# Designing a nanobody against a Bacillota RCK N-terminal domain-containing protein

Target, an RCK N-terminal domain-containing protein from Bacillota: MEKSQEFILVSAPNKAGEEFIRQLIFKRISFVAIANNRVEQERLHELGCTNMILIDTRDEQTWIIPEFPVSKVFLFESSLNLCCRYLRICRTWTTESIYVITHSSNPRLIYKGLGADVVLHTNHHQVSFLISSIVS

Starting nanobody, numbered sequentially along the chain: QVQLQESGGGLVQAGGSLRLSCAASGISISGITLAWYRQTPGKQRERIAIIYANGRPFYVDSVKGRFTISRDDAKNTMYLQMNSLIPEDTAVYYCNLGAFIGGLYRKFWGRGTQVTVSS

Every structure and binding outcome described here was computed by a model, not measured.

1. A35Q with Y52R was expected to weaken the complex severely. In the starting design, our template, the binder's Ala35 in CDR1 rested against target Thr95, while Tyr52 in CDR2 packed on target Ile65 and Trp93 and hydrogen-bonded to the Trp93 backbone. The mutant could not be placed reliably on the target. Glutamine may have crowded a tight spot, or arginine may have been a poor substitute for a ring on a hydrophobic surface.

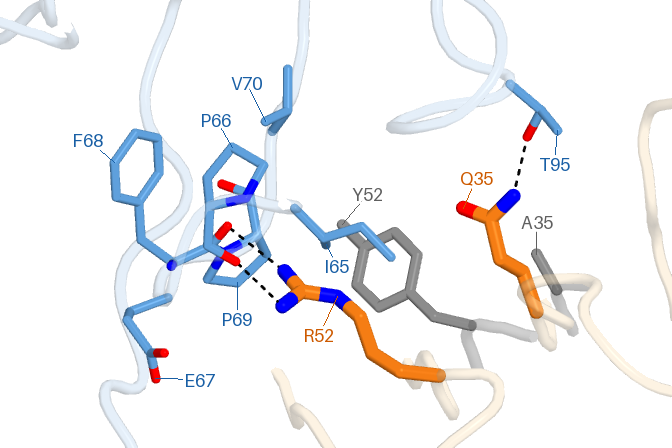
Y52R and A35Q near target Ile65, Pro69 and Thr95, with old side chains in gray, new ones in orange and target residues in blue. Only one of the repeated predictions is pictured each time, with dashes for its possible hydrogen bonds; a bond that most other predictions lack is treated as absent in the text.

2. I50V with R56N, both in CDR2, was expected to leave binding about as it was. Valine grazed target Thr95, as isoleucine had. Arg56 had packed on target Ile65 and hydrogen-bonded to the backbone of Ile65 and Pro66, whereas the shorter asparagine made no lasting contact. The binder's Tyr37 and Tyr52 also lost contacts, but its Arg47 gained a salt bridge to target Glu96, perhaps compensating. The template stayed.

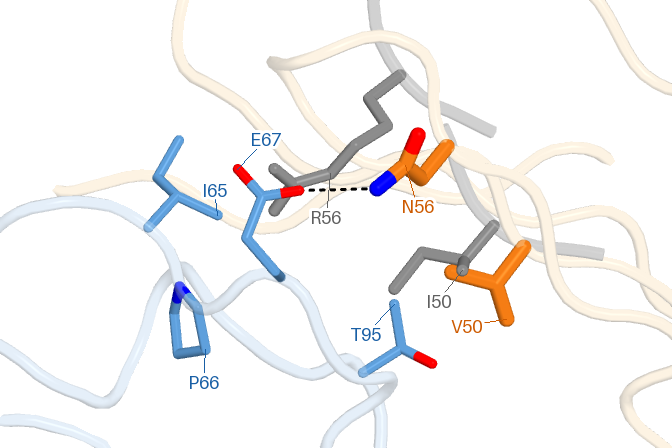
R56N and I50V beside target Ile65, Pro66, Glu67 and Thr95.

3. The Y105L mutant's predicted grip on the target was far looser than the template's. Tyr105, in the binder's CDR3, had lain against target Arg91, Leu114 and Gly115, with a backbone-to-backbone hydrogen bond to Gly113. With leucine, the model found no convincing binding mode. Leucine can form the same backbone bond, so the likely problem was losing the broad, flat ring, a shape well suited to lying against arginine and glycine.

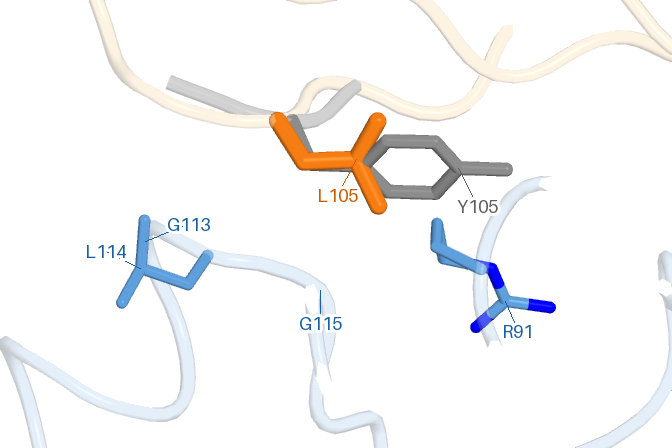
Y105L beside target Arg91, Gly113, Leu114 and Gly115.

4. With A35S, L104Y and Y105T, the binder was predicted to grip the target much worse, and its position became uncertain. The replacements put a hydroxyl where Ala35 had met target Thr95, added bulk where Leu104 had touched target Gly113, and removed the ring at binder position 105. That last change was a plausible cause, given mutant 3, though the other two could not be judged separately.

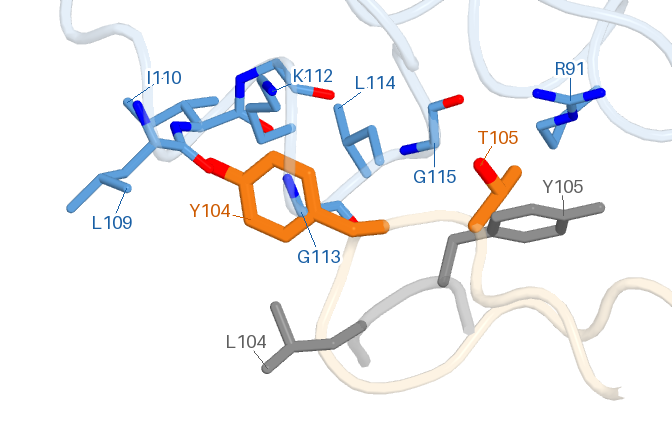
Y105T and L104Y overlaid on the template's pose, near target Arg91 and the stretch from Leu109 to Gly115.

5. The model said that F58D, F100V and Y105L together greatly weakened the interface, leaving no dependable pose. The binder's Phe58 in CDR2 had covered target Glu67, Phe68 and Pro69, and Phe100 in CDR3 had packed on target Leu114. Aspartate risked repelling Glu67, and valine offered less surface. Since Y105L had been so damaging alone, however, the result said little about either.

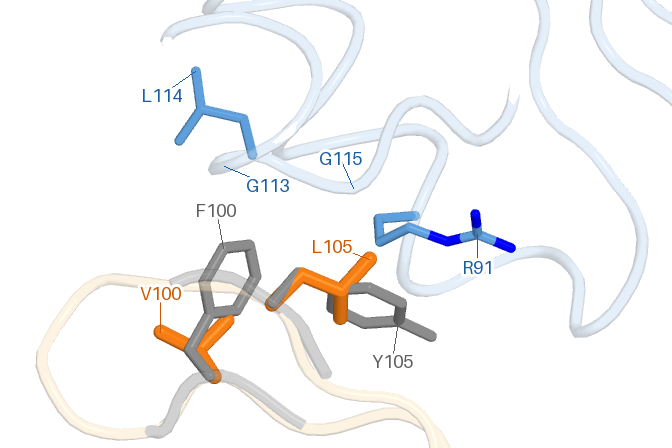
Y105L and F100V overlaid on the template's pose, beside target Arg91, Gly113, Leu114 and Gly115.

6. With F58Y and K107R, the binder appeared in the model to bind about as tightly as before. Tyr58 kept target Pro69 but traded Glu67 and Phe68 for packing on Glu6 and a hydrogen bond to the Ser4 backbone. In CDR3, Arg107 preserved lysine's salt bridge to target Asp117 and added a bond to the Thr95 backbone, while still sitting near the like-charged Arg91. The new bonds brought no net gain, and neither replacement was kept.

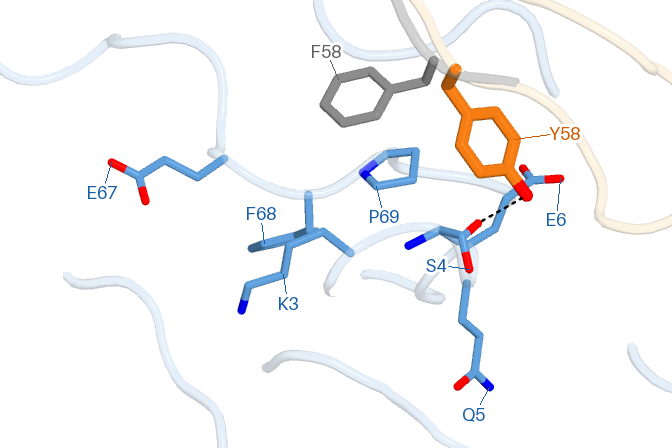
F58Y among target Ser4, Glu6, Glu67, Phe68 and Pro69.

7. Y52W, R56Y and Y59V, all in CDR2, were expected to leave the complex essentially unchanged. Tryptophan retained tyrosine's contacts with target Ile65 and Trp93 and also reached Pro69, suggesting room for a larger ring. Tyr56 gave up arginine's contacts and only brushed target Glu67, while Val59 lost the bond that the binder's backbone had made to target Ser4. Gains and losses may have cancelled, and the template stood.

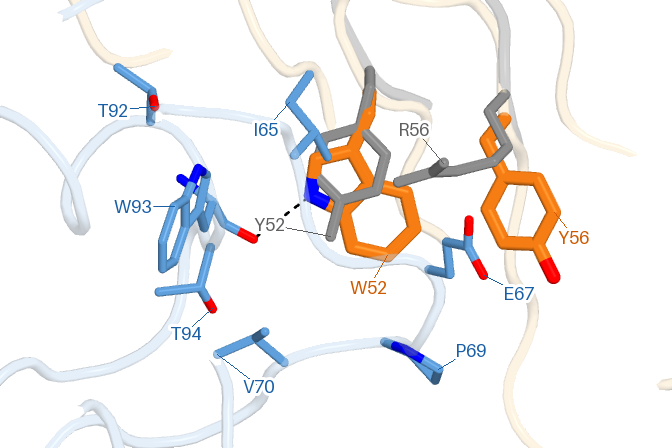
Y52W and R56Y near target Ile65, Glu67, Pro69 and Trp93.

8. I50L was expected to make no real difference to binding. The binder's Ile50 had only skimmed target Thr95, and leucine made no consistent contact, although the binder's Phe58 picked up packing on target Ser4. Exchanging similar hydrophobic residues at such a marginal contact seemed to matter little, and the replacement was not carried forward.

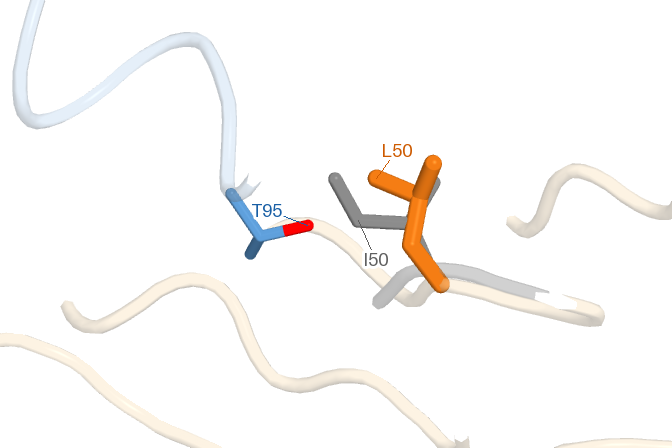
I50L next to target Thr95.

9. The F100Y mutant's predicted grip was tighter than before. The binder's Phe100 had simply packed on target Leu114. Tyrosine kept that packing and added a hydrogen bond to the Leu114 backbone, presumably through its hydroxyl. This apparently outweighed the loss of contact between the binder's Tyr105 and the same leucine. The mutant became the template.

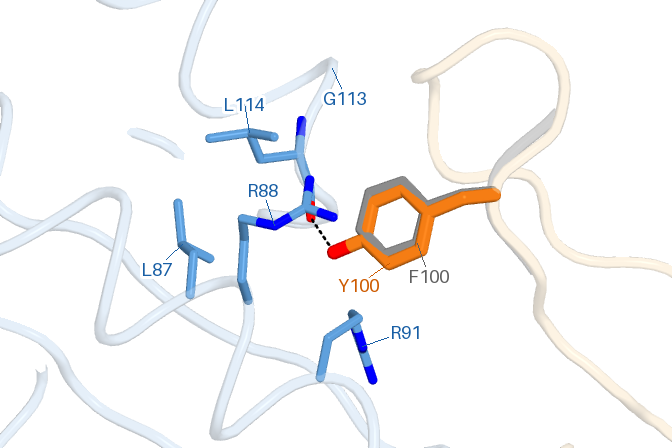
F100Y near target Arg88, Arg91, Gly113 and Leu114.

10. With Y105F, the binder was predicted to grip the target about the same. Like tyrosine, phenylalanine packed on target Arg91 and Gly115 and kept the backbone bond to Gly113. In CDR2, the binder's Phe58 shifted from target Glu67 and Phe68 toward Ser4 and Glu6, and Arg56 lost its bond to target Ile65. Set beside Y105L, this suggested that position 105 needed the ring but not the hydroxyl. The template kept Tyr105.

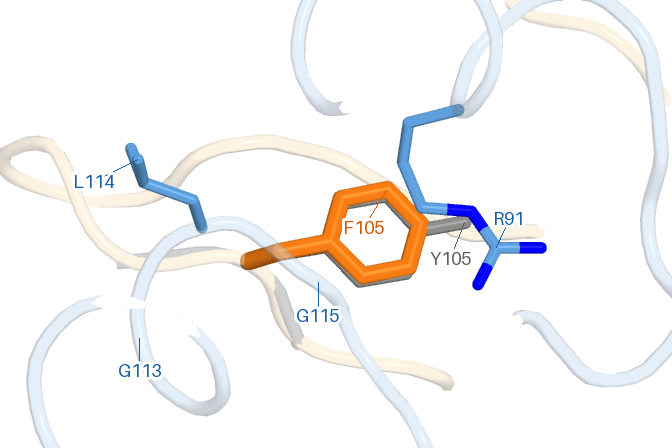
Y105F beside target Arg91, Gly113, Leu114 and Gly115.

11. According to the model, Y52W, Y100E and Y105G weakened the interface drastically. No trustworthy complex emerged. Tryptophan at binder position 52 had been accommodated in mutant 7, so suspicion fell on CDR3. There, glutamate put a charge in place of the ring on target Leu114, and glycine removed the side chain that had covered target Arg91 and Gly115.

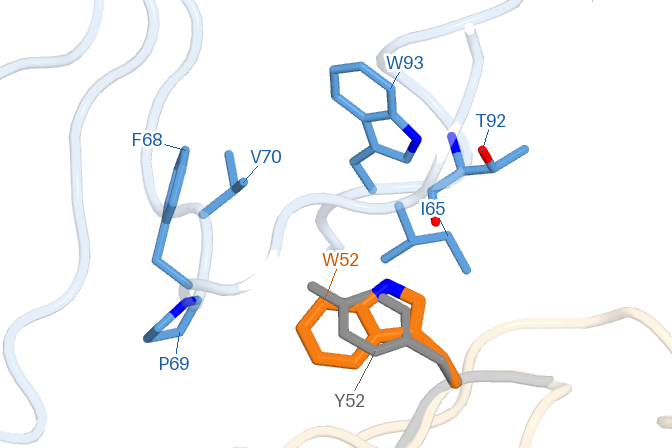
Y52W overlaid on the template's pose, near target Ile65, Pro69, Val70 and Trp93.

12. With R56Q and L104I, the binder appeared in the prediction to bind more tightly. In the template, Arg56 had bonded to the backbone of target Ile65 and Pro66 and formed a salt bridge with Glu67. Glutamine kept only the Pro66 bond, while Ile104 packed on target Gly113 just as leucine had. These contacts did not explain the gain, and neither replacement could be credited alone. Both entered the template.

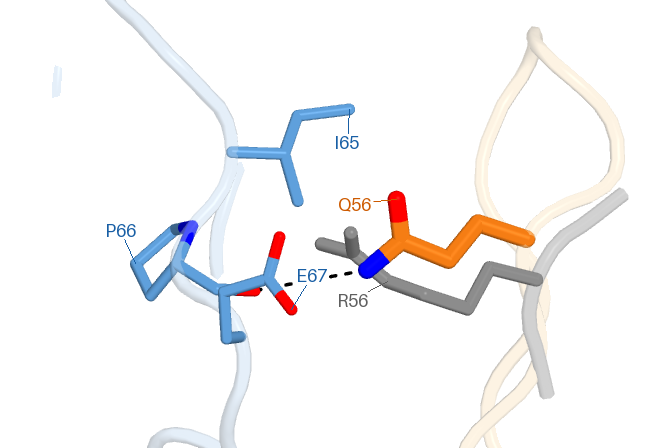
R56Q beside target Ile65, Pro66 and Glu67.

13. Y100F was expected to weaken the complex. Restoring the binder's original phenylalanine preserved the packing on target Leu114 but removed the hydrogen bond to its backbone. This mirrored mutant 9 in a different background and strengthened the case that the hydroxyl was useful here. Tyr100 stayed.

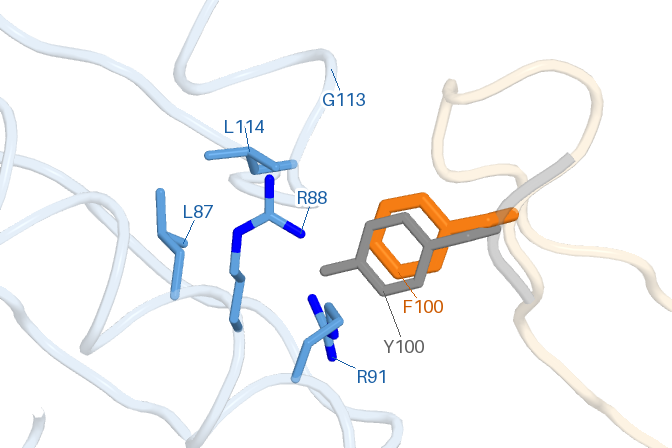
Y100F near target Arg88, Arg91, Gly113 and Leu114.

14. I50V with Y52D was expected to weaken binding sharply. Valine lost Ile50's faint contacts with target Trp93, Thr94 and Thr95. Asp52 still touched target Ile65 but neither packed on Trp93 nor bonded to its backbone, and new packing between the binder's Tyr100 and target Arg91 did not make up for it. Because I50V had been tolerated in mutant 2, the likelier cause was a short, charged side chain replacing a ring on a hydrophobic patch.

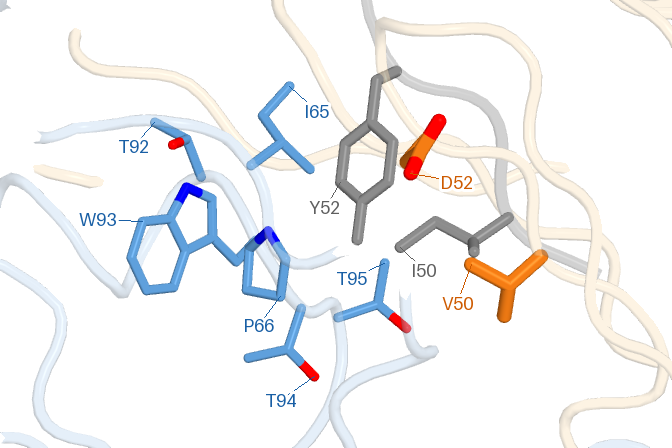
Y52D and I50V near target Ile65, Trp93, Thr94 and Thr95.

15. The computed grip of the F58I and Y105L mutant was far looser than the template's, with no well-defined pose. Branched aliphatic side chains had replaced the binder's rings on target Glu67, Phe68 and Pro69 and on target Arg91 and Gly115. The result agreed with Y105L alone, leaving the effect of F58I unknown.

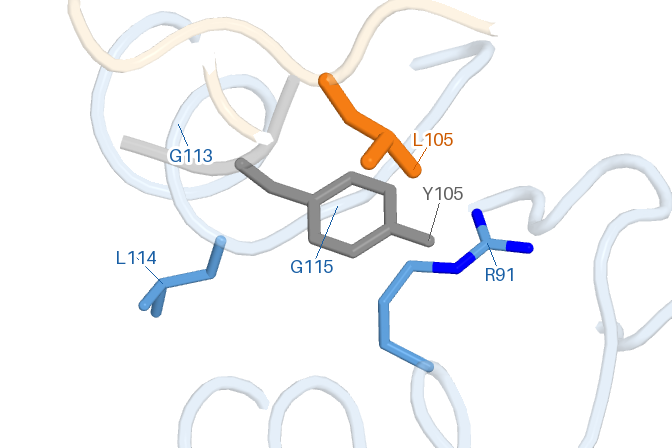
Y105L beside target Arg91, Gly113, Leu114 and Gly115.

16. With Y52P, Y100H and G103L, the binder was predicted to grip the target far worse, and the model could not settle on a placement. Proline removed the ring that had lain on target Ile65 and Trp93 and may have distorted CDR2. Histidine was shorter than the tyrosine that had bonded to target Leu114, and leucine added bulk where the binder's Gly103 had skirted target Gly113. Any of these could have contributed.

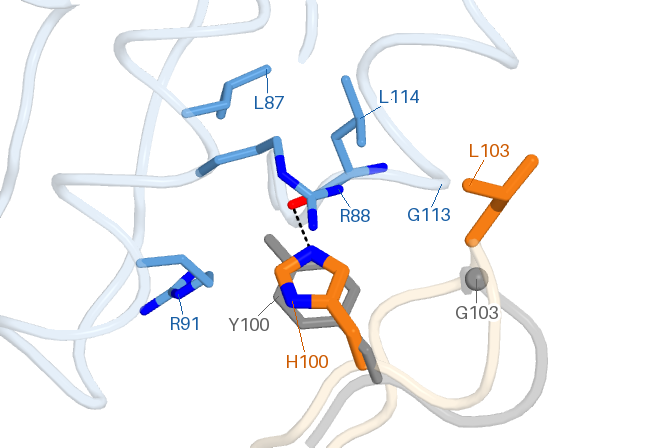
Y100H and G103L overlaid on the template's pose, near target Arg91, Gly113 and Leu114.

17. The model said that A53S left the interface about as strong as before. The binder's Ala53 in CDR2 had made no persistent contact, and serine came only within grazing distance of target Ile65. Its hydroxyl seemed to find no partner on the target, and the template was unchanged.

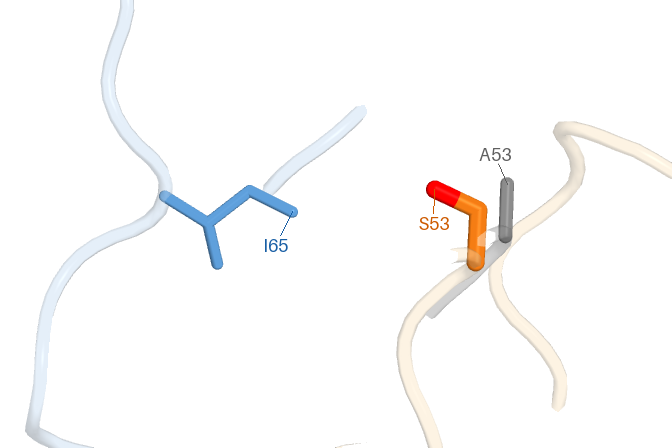
A53S next to target Ile65.

18. With I32L, T33V and P57A, the binder appeared in the model to bind more tightly. In CDR1, Thr33 had hydrogen-bonded to the backbone of target Thr92, whereas the similarly shaped but nonpolar valine packed on Thr92 and Thr95. Binder positions 32 and 57 had no regular target contact before or after. The binder's Tyr52 gained bonds to the backbone of target Phe68 and Val70, and Asn54 packed on target Ile65. Its Tyr37 lost a bond to the target's Thr95 backbone, and Arg47 lost one to Thr94. The binder may have settled slightly differently, but no single replacement could take the credit. All three were kept.

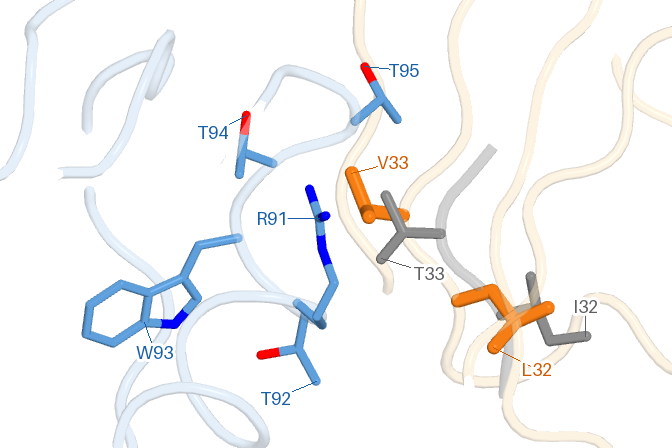
T33V and I32L near target Thr92, Trp93, Thr94 and Thr95.

Mutant 18 was the best design overall. It carried I32L, T33V, R56Q, P57A, F100Y and L104I, had a confidently modelled interface, and was predicted to bind far better than the starting nanobody.

Its sequence: QVQLQESGGGLVQAGGSLRLSCAASGISISGLVLAWYRQTPGKQRERIAIIYANGQAFYVDSVKGRFTISRDDAKNTMYLQMNSLIPEDTAVYYCNLGAYIGGIYRKFWGRGTQVTVSS

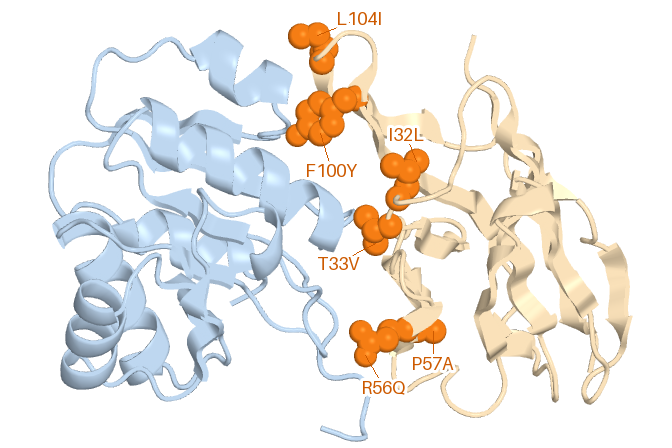
The whole final complex, with the target in pale blue, the binder in pale orange and side chains that differ from the start as orange spheres.

Against this target, the predictions favored aromatic rings at three binder positions. Position 105 needed a flat ring against target Arg91 and Gly115, with tyrosine and phenylalanine both serving. Position 100 preferred tyrosine, which could pack on target Leu114 and bond to its backbone. Position 52 suited tyrosine, or apparently tryptophan, over target Ile65 and Trp93. The binder's position 58 also held a ring, phenylalanine or tyrosine, against target Pro69, although that need was never tested alone.

Around these, the best model placed the binder's small, nonpolar Val33 and Ala35 against target Thr95, and Ile104 on target Gly113. Its polar contacts came from framework Tyr37 to target Thr95 and Glu96, framework Arg47 to target Glu6, Val70 and Thr95, and framework Asp61 to target Ser4, though these framework residues were never varied. At binder position 107, either lysine or arginine paired with target Asp117. Positions 50, 53 and 56 looked forgiving.

Above all, the predictions argued against giving up the ring at binder position 105 or the hydroxyl at 100. Charged residues or proline at 52 also looked risky, though they were only tried alongside other replacements.